# Minibinder mutations against an Enterobacterales gp53-like domain

The binder covered a largely hydrophobic patch of β-strands, along with neighbouring loops and part of a helix, on a gp53-like domain-containing protein from Enterobacterales. It was a 91-residue minibinder that met this surface through helix 1, helix 2 and the loop between them. All structures and effects described here were predicted by a structural model and, though plausible, were not verified by experiment.

Target sequence: MASTATFDRVFQNLRLGEAAKMPAASGGLAANGWAKIPVAINKNLVIQWGVISTSTTSLSYICDIKFPISFPSACVSVSIGSGVYTGDLDRNTRYRNLKQEVTLALPGTTGIQAQLIVTDGTTGDARFLQWVAFGY

Starting binder sequence: SNRAIQAERALKLLQELTQLMKEDKDNDPDVSLHAINAIQGIAQMLIDLNKLYVPGEPEAKKVIKKLKKFLKKLKKFKKKVKKIKAAKAAS

Co-folded model of the target and the binder:
Amino acid sequence: MASTATFDRVFQNLRLGEAAKMPAASGGLAANGWAKIPVAINKNLVIQWGVISTSTTSLSYICDIKFPISFPSACVSVSIGSGVYTGDLDRNTRYRNLKQEVTLALPGTTGIQAQLIVTDGTTGDARFLQWVAFGY
Amino acid sequence: SNRAIQAERALKLLQELTQLMKEDKDNDPDVSLHAINAIQGIAQMLIDLNKLYVPGEPEAKKVIKKLKKFLKKLKKFKKKVKKIKAAKAAS
């Protein structure tokens, strides 16, 4: 059960909200997108998502994730998927064993810094962070 | 791990929003059902992410159990909202 399929499920639920009888739900459906889901009077669940790609000559690199919109009150949590961008992971055992760690700073309403630390592999590999942020 | 910690924070938010939804007596049941569906999807996504990236980690196992328990409670709440919707449609 891959994280990409899980994100597709979240998008599907957001689309149902946009089609529902509730015009207060809103969103910008894009690769780096957002949605506001009313849960109670004057209370919204805000979800934002995206992908940032990077390559670096350093084993430690800070990625600046800028959210598509500002959270009205707070970003509570950011969930991260990470990997090495390649066209054929099944045939390239070297890339399947590449490792990186991600450390997250405290989130702000407009974004979050993520430190990518390469723990196995080489500098210059194309790497990505797939992120989902939750707040209100 | 960082992923388990983030899932715990997200779960707390989802629990708080669900509680506010239960307390809002004037809430439109269609609004509630839409929000519950989204919250269910997010909770399942958090389970899947922790299983995928940190499958044997004790912190991940703990948060997955909490998420599954939350999903069971949310399912019961969803049924209650559906009954409220049916009752309003009959009036």

Every mutation was in the binder. Each mutant was made from, and compared with, the parent sequence, meaning the best design up to that point.

## p.Ala38Val

With p.Ala38Val, the binder was predicted to bind the target more avidly. Alanine at this helix 2 position had only grazed target Ile37, whereas valine packed against it. The branched side chain probably filled space beside this hydrophobic strand residue. The mutant became the parent sequence.

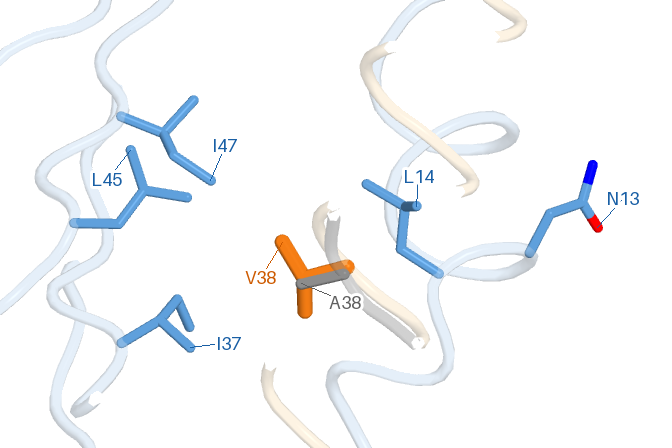
Binder p.Ala38Val near target Ile37, Leu45 and Ile47, with the old side chain gray, the new one orange and target residues blue. Dashes in these pictures mark polar contacts in a single prediction; a bond that most other predictions lack is treated as absent in the text.

## p.Leu20Ala/p.His34Thr

The predicted binding verdict on p.Leu20Ala/p.His34Thr: greatly improved. In helix 1, alanine lay against target Lys43 as leucine had. In helix 2, threonine gave up the histidine's contact with target Met22 and found no steady partner. Smaller side chains may have eased crowding, but the contacts did not explain the gain. Both mutations were carried forward.

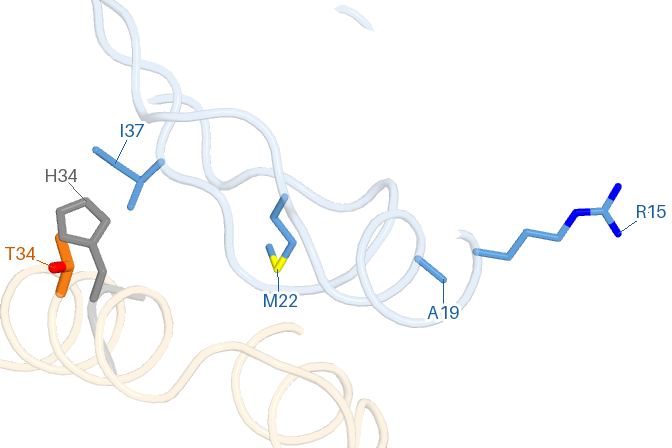
Binder p.His34Thr near target Ala19, Met22 and Ile37.

## p.Arg3Phe/p.Leu13Arg

Next to the parent sequence, the p.Arg3Phe/p.Leu13Arg mutant was predicted to bind far worse, and it could not be placed reliably on the target. In the parent's helix 1, Arg3 had hydrogen-bonded to the backbone of target Ile80, and binder Leu13 had nestled among target Val76, Phe134, Gly135 and Tyr136. Burying a charge in that nonpolar site was a likely penalty. The parent was kept.

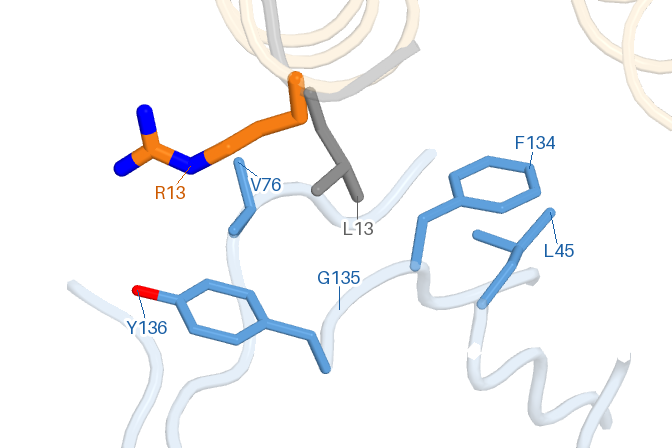
Binder p.Leu13Arg, laid onto the parent's pose, near target Val76, Phe134 and Tyr136.

## p.Arg3Gln/p.Leu13Phe

With p.Arg3Gln/p.Leu13Phe, the binder was expected to bind less avidly. Glutamine preserved the hydrogen bond to target Ile80. Phenylalanine reached target Leu45 but lost target Phe134, suggesting that a flat ring fitted this site less well than a branched leucine. Neither mutation was retained.

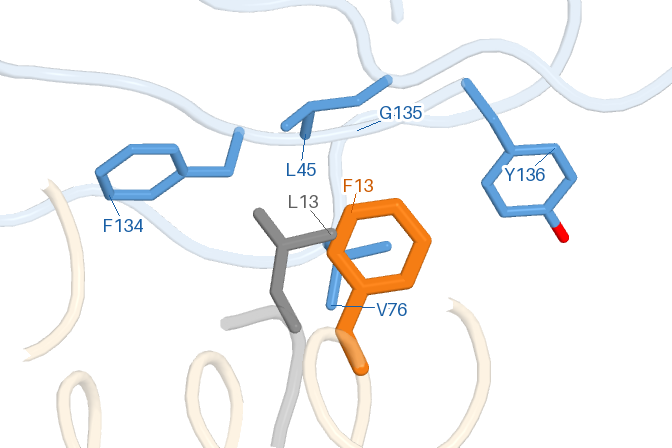
Binder p.Leu13Phe among target Leu45, Val76, Phe134 and Tyr136.

## p.Asn27Trp/p.Ile42Trp

The computed verdict on p.Asn27Trp/p.Ile42Trp was much weaker binding. In the binder's loop, Trp27 exchanged a hydrogen bond to the backbone of target Val39 for packing along target Pro38 to Ala40. In helix 2, Trp42 added target Val132 to the isoleucine's partners, Ile47 and Phe134. The binder also shifted on the target, perhaps to accommodate the bulky rings. The mutant was dropped.

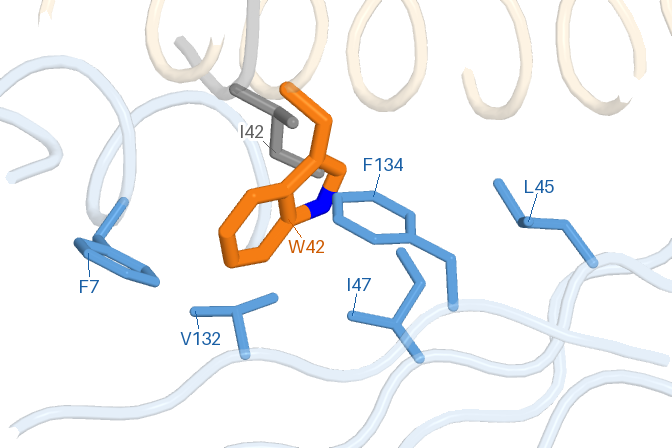
Binder p.Ile42Trp near target Ile47, Val132 and Phe134.

## p.Ala10Asn/p.Asn27Thr

Compared with the parent sequence, p.Ala10Asn/p.Asn27Thr bound far worse in the model, which found no dependable placement for it. Binder Ala10, in helix 1, had sat just within reach of target Ser77 and Phe134, where a larger, polar group may not have fitted. The loop's hydrogen bond to target Val39 was also at stake. The parent stood.

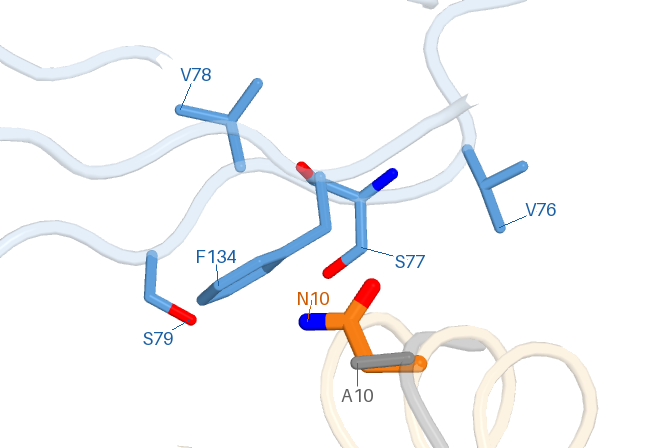
Binder p.Ala10Asn, laid onto the parent's pose, near target Ser77 and Phe134.

## p.Leu13Lys/p.Leu46Phe

With p.Leu13Lys/p.Leu46Phe, the binder was predicted to bind far less avidly. Binder Lys13 still lay against target Val76, Phe134 and Tyr136, but presumably paid for bringing a charge there. In helix 2, Phe46 pressed on target Ser79, which leucine had only skimmed, and on target Phe134, which lost its contact with binder Met45. Either mutation could have contributed, and both were discarded.

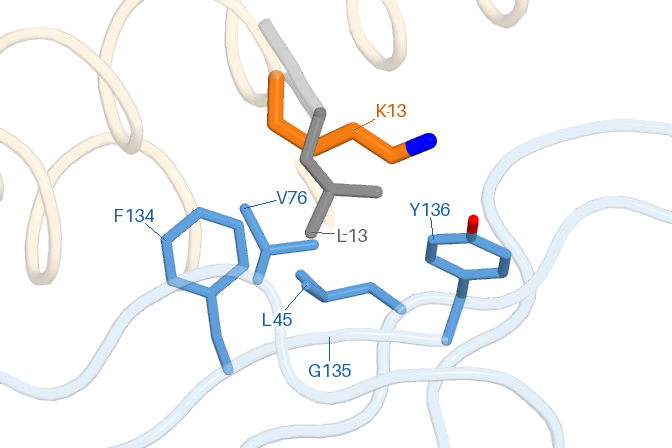
Binder p.Leu13Lys near target Val76, Phe134 and Tyr136.

## p.Gln6Ser/p.Asp26Asn

The modelled binding verdict on p.Gln6Ser/p.Asp26Asn: worsened. Binder Gln6, in helix 1, had hydrogen-bonded to the backbone of target Val78 and packed against that residue and target Leu104. Serine bonded only to target Ser77, apparently being too short to reach further. Binder loop position 26 had no stable contact before or after, making serine the likelier cause. The parent was unchanged.

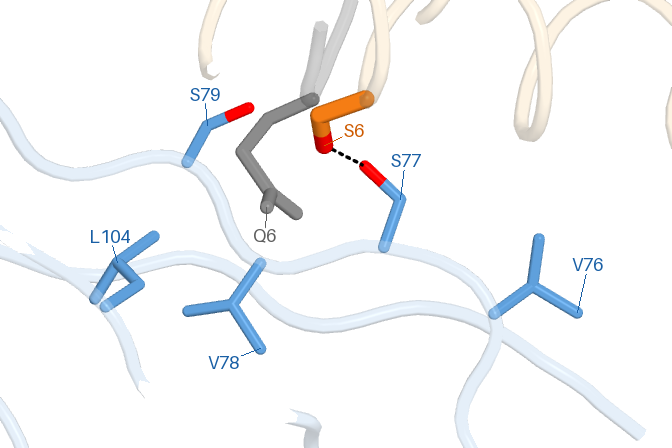
Binder p.Gln6Ser near target Ser77, Val78 and Leu104.

## p.Leu17Met/p.Ile39Phe

Next to the parent sequence, the p.Leu17Met/p.Ile39Phe mutant was predicted to bind better. In helix 1, leucine had rested on target Leu45 alone, while the longer, flexible methionine also reached target Val39, Lys43 and Asn44. In helix 2, phenylalanine turned a glancing contact with target Leu45 into packing against it and target Val39. Fuller coverage of this patch probably outweighed the contacts lost by binder Ala35 and Ile42. The pair entered the parent sequence.

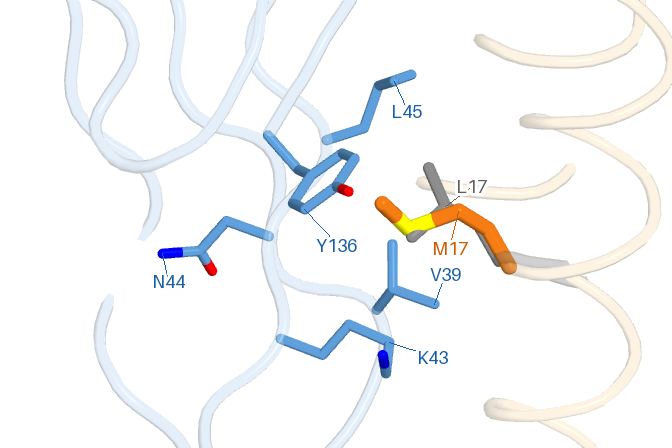
Binder p.Leu17Met near target Val39, Lys43, Asn44 and Leu45.

## p.Asn2Ala/p.Asp28Gly

With p.Asn2Ala/p.Asp28Gly, the binder was expected to bind much as before. Alanine at the start of helix 1 loosened the contact with target Leu104, and glycine in the loop removed faint contacts with target Lys21 and Met22. These interactions seemed to matter little, and the parent was kept.

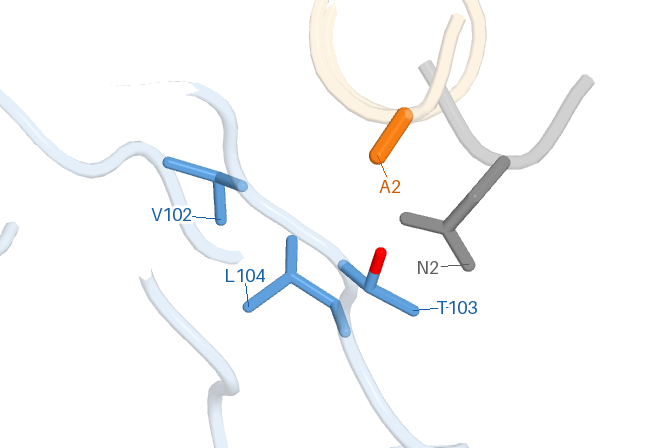
Binder p.Asn2Ala near target Val102 and Leu104.

## p.Arg9Phe

The predicted binding verdict on p.Arg9Phe: steady. Arginine in helix 1 had brushed target Val76 and Ser77, and phenylalanine settled against that valine. The added packing brought no evident benefit and was not carried forward.

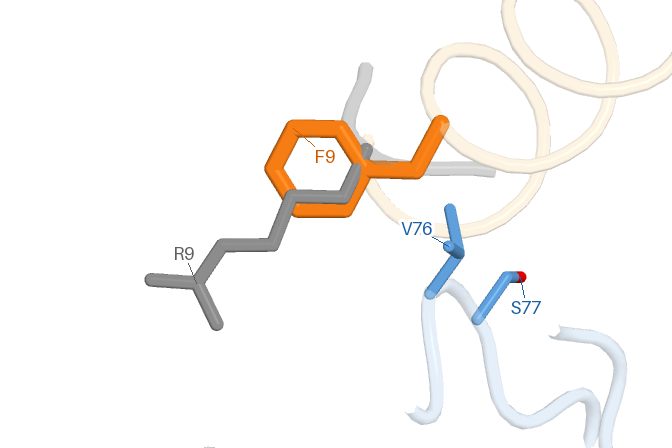
Binder p.Arg9Phe beside target Val76 and Ser77.

## p.Met21Val/p.Asp30Lys

Against the parent sequence, p.Met21Val/p.Asp30Lys was computed to bind about equally well. Valine in helix 1 maintained the methionine's contact with target Val39. Lysine in helix 2 removed a negative charge near target Glu18 but formed no lasting salt bridge. The parent remained.

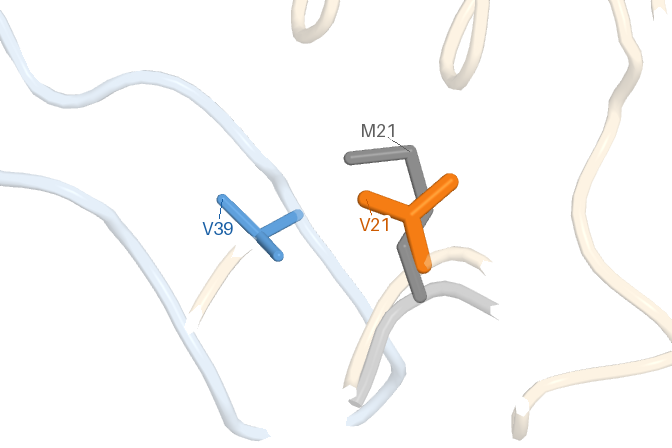
Binder p.Met21Val beside target Val39.

## p.Asp26Pro

With p.Asp26Pro, predicted binding stayed about the same. Unlike aspartate, proline lightly touched target Val39, while binder Asn27 lost its hydrogen bond to that residue. The loop appeared to tolerate this exchange, but the mutation was not adopted.

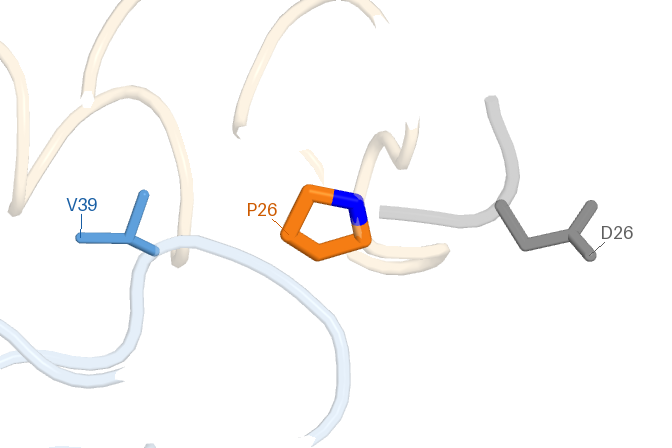
Binder p.Asp26Pro beside target Val39, with the parent laid onto the mutant's pose.

## p.Asn27Glu

The computed verdict on p.Asn27Glu was essentially unchanged binding. Glutamate lost the hydrogen bond to target Val39 and merely skirted target Val39, Ala40 and Ile41. That bond therefore looked dispensable, at least in this parent, which was retained.

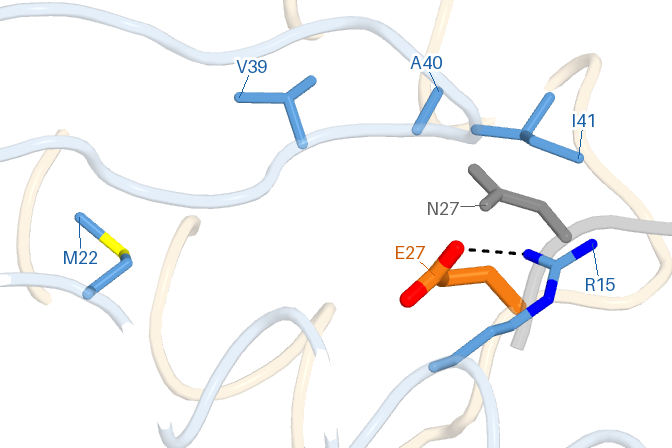
Binder p.Asn27Glu near target Val39, Ala40 and Ile41.

## p.Leu13Phe/p.Asp30Glu

Next to the parent sequence, p.Leu13Phe/p.Asp30Glu was predicted to bind worse. Binder Phe13 gained target Tyr136 but again lost target Phe134. Binder Glu30 made no stable contact, whereas aspartate had lain near target Glu18. Phenylalanine was the more plausible cause, and the mutant was set aside.

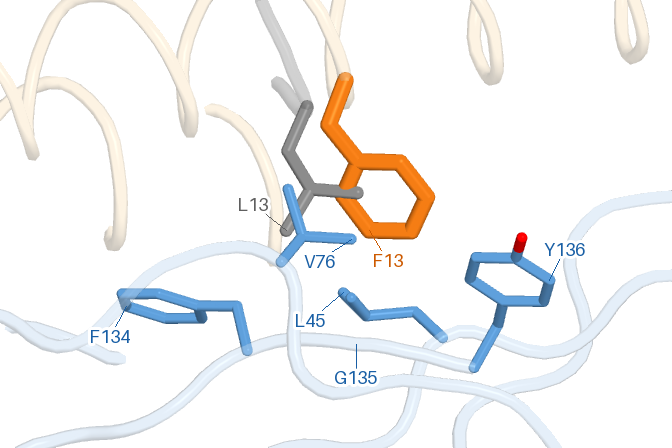
Binder p.Leu13Phe near target Phe134, Gly135 and Tyr136.

## p.Arg3Met/p.Asp26Glu

With p.Arg3Met/p.Asp26Glu, the binder was expected to bind about as well as before. Methionine gave up the arginine's hydrogen bond to target Ile80, only brushing that residue and target Ser79. Glutamate in the loop, like aspartate, had no lasting partner. The lost bond apparently contributed little, and the parent stayed in place.

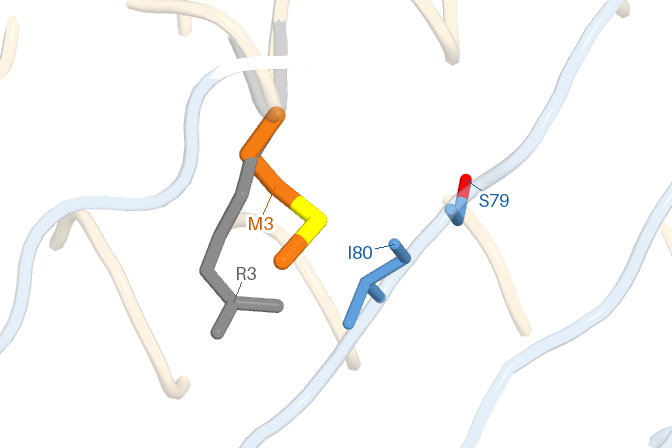
Binder p.Arg3Met near target Ser79 and Ile80, with the parent laid onto the mutant's pose.

## p.Arg3Gln/p.Leu13Phe in the later parent

The modelled binding verdict on p.Arg3Gln/p.Leu13Phe, in a binder now carrying Met17 and Phe39: greatly worsened. Glutamine held the bond to target Ile80, and phenylalanine once more traded target Phe134 for Tyr136. The contacts did not show why the penalty was larger this time. The parent was kept.

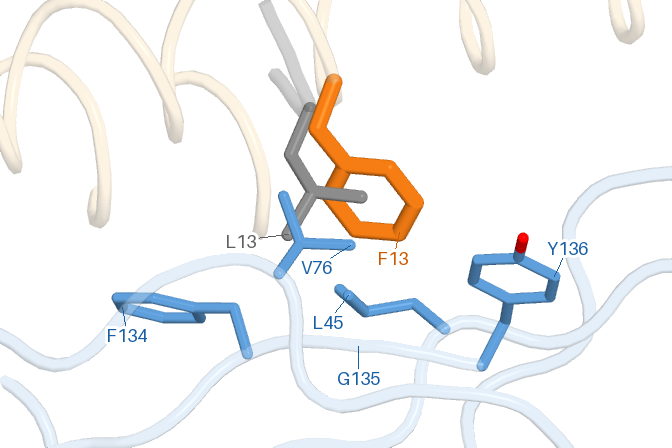
Binder p.Leu13Phe among target Leu45, Val76, Phe134 and Tyr136.

## p.Arg3Gln/p.Thr34His

Next to the parent sequence, p.Arg3Gln/p.Thr34His was predicted to bind about equally well. Glutamine again bonded to target Ile80. In helix 2, threonine had rested on target Leu14, whereas the restored histidine hydrogen-bonded to the backbone of target Ala19 and packed against target Ala19, Met22 and Ile37. Tolerance of binder Gln3 here pointed to Phe13 as the likelier burden when those two were paired. Neither mutation was carried forward.

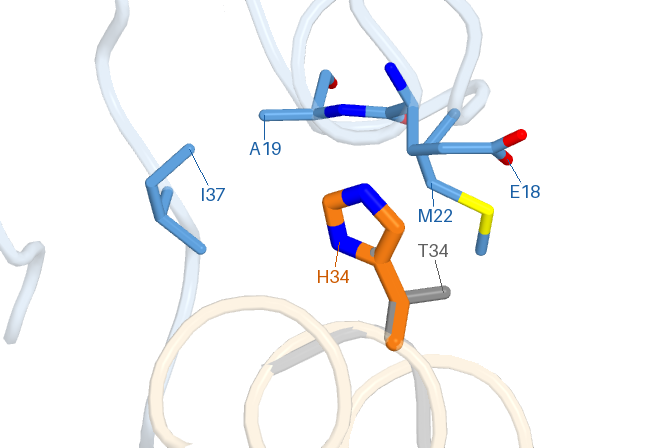
Binder p.Thr34His near target Ala19, Met22 and Ile37, with the parent laid onto the mutant's pose.

## The best design

The best design combined p.Leu17Met/p.Leu20Ala/p.His34Thr/p.Ala38Val/p.Ile39Phe. It was predicted to bind far better than the starting binder, with a confidently modelled interface.

Final binder sequence: SNRAIQAERALKLLQEMTQAMKEDKDNDPDVSLTAINVFQGIAQMLIDLNKLYVPGEPEAKKVIKKLKKFLKKLKKFKKKVKKIKAAKAAS

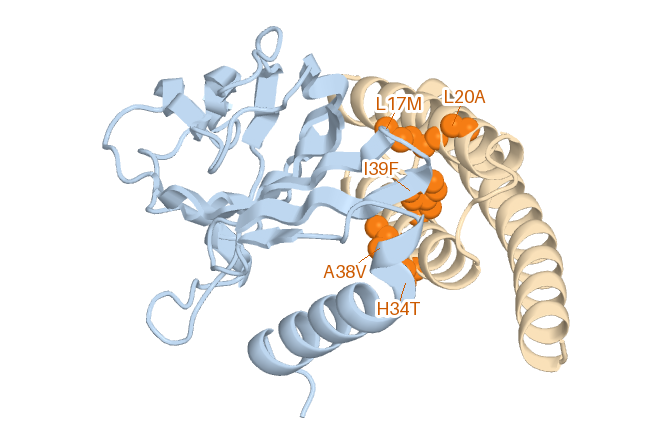
The whole final complex, with the target pale blue, the binder pale orange and the side chains that differ from the start as orange spheres.

## What the predictions favored

The predictions favored close nonpolar packing across the target's strands: binder Leu13 among target Leu45, Val76 and Phe134, binder Met17 and Phe39 over target Val39 and Leu45, binder Val38 against target Ile37, and binder Ile42 and Met45 on target Phe134. Binder position 6 seemed to need a polar side chain long enough to reach the backbone of target Val78, as glutamine did. Smaller residues at binder positions 20 and 34 were favored as a pair, although histidine at 34 was later tolerated.

Binder positions 2, 3, 9, 21, 26, 27, 28 and 30 each accepted at least one substitution with little predicted effect. The changes to avoid, all inferred from double mutants, were a charge or an aromatic ring at binder position 13, a short side chain at 6, a larger polar one at 10, and tryptophans at 27 and 42 together.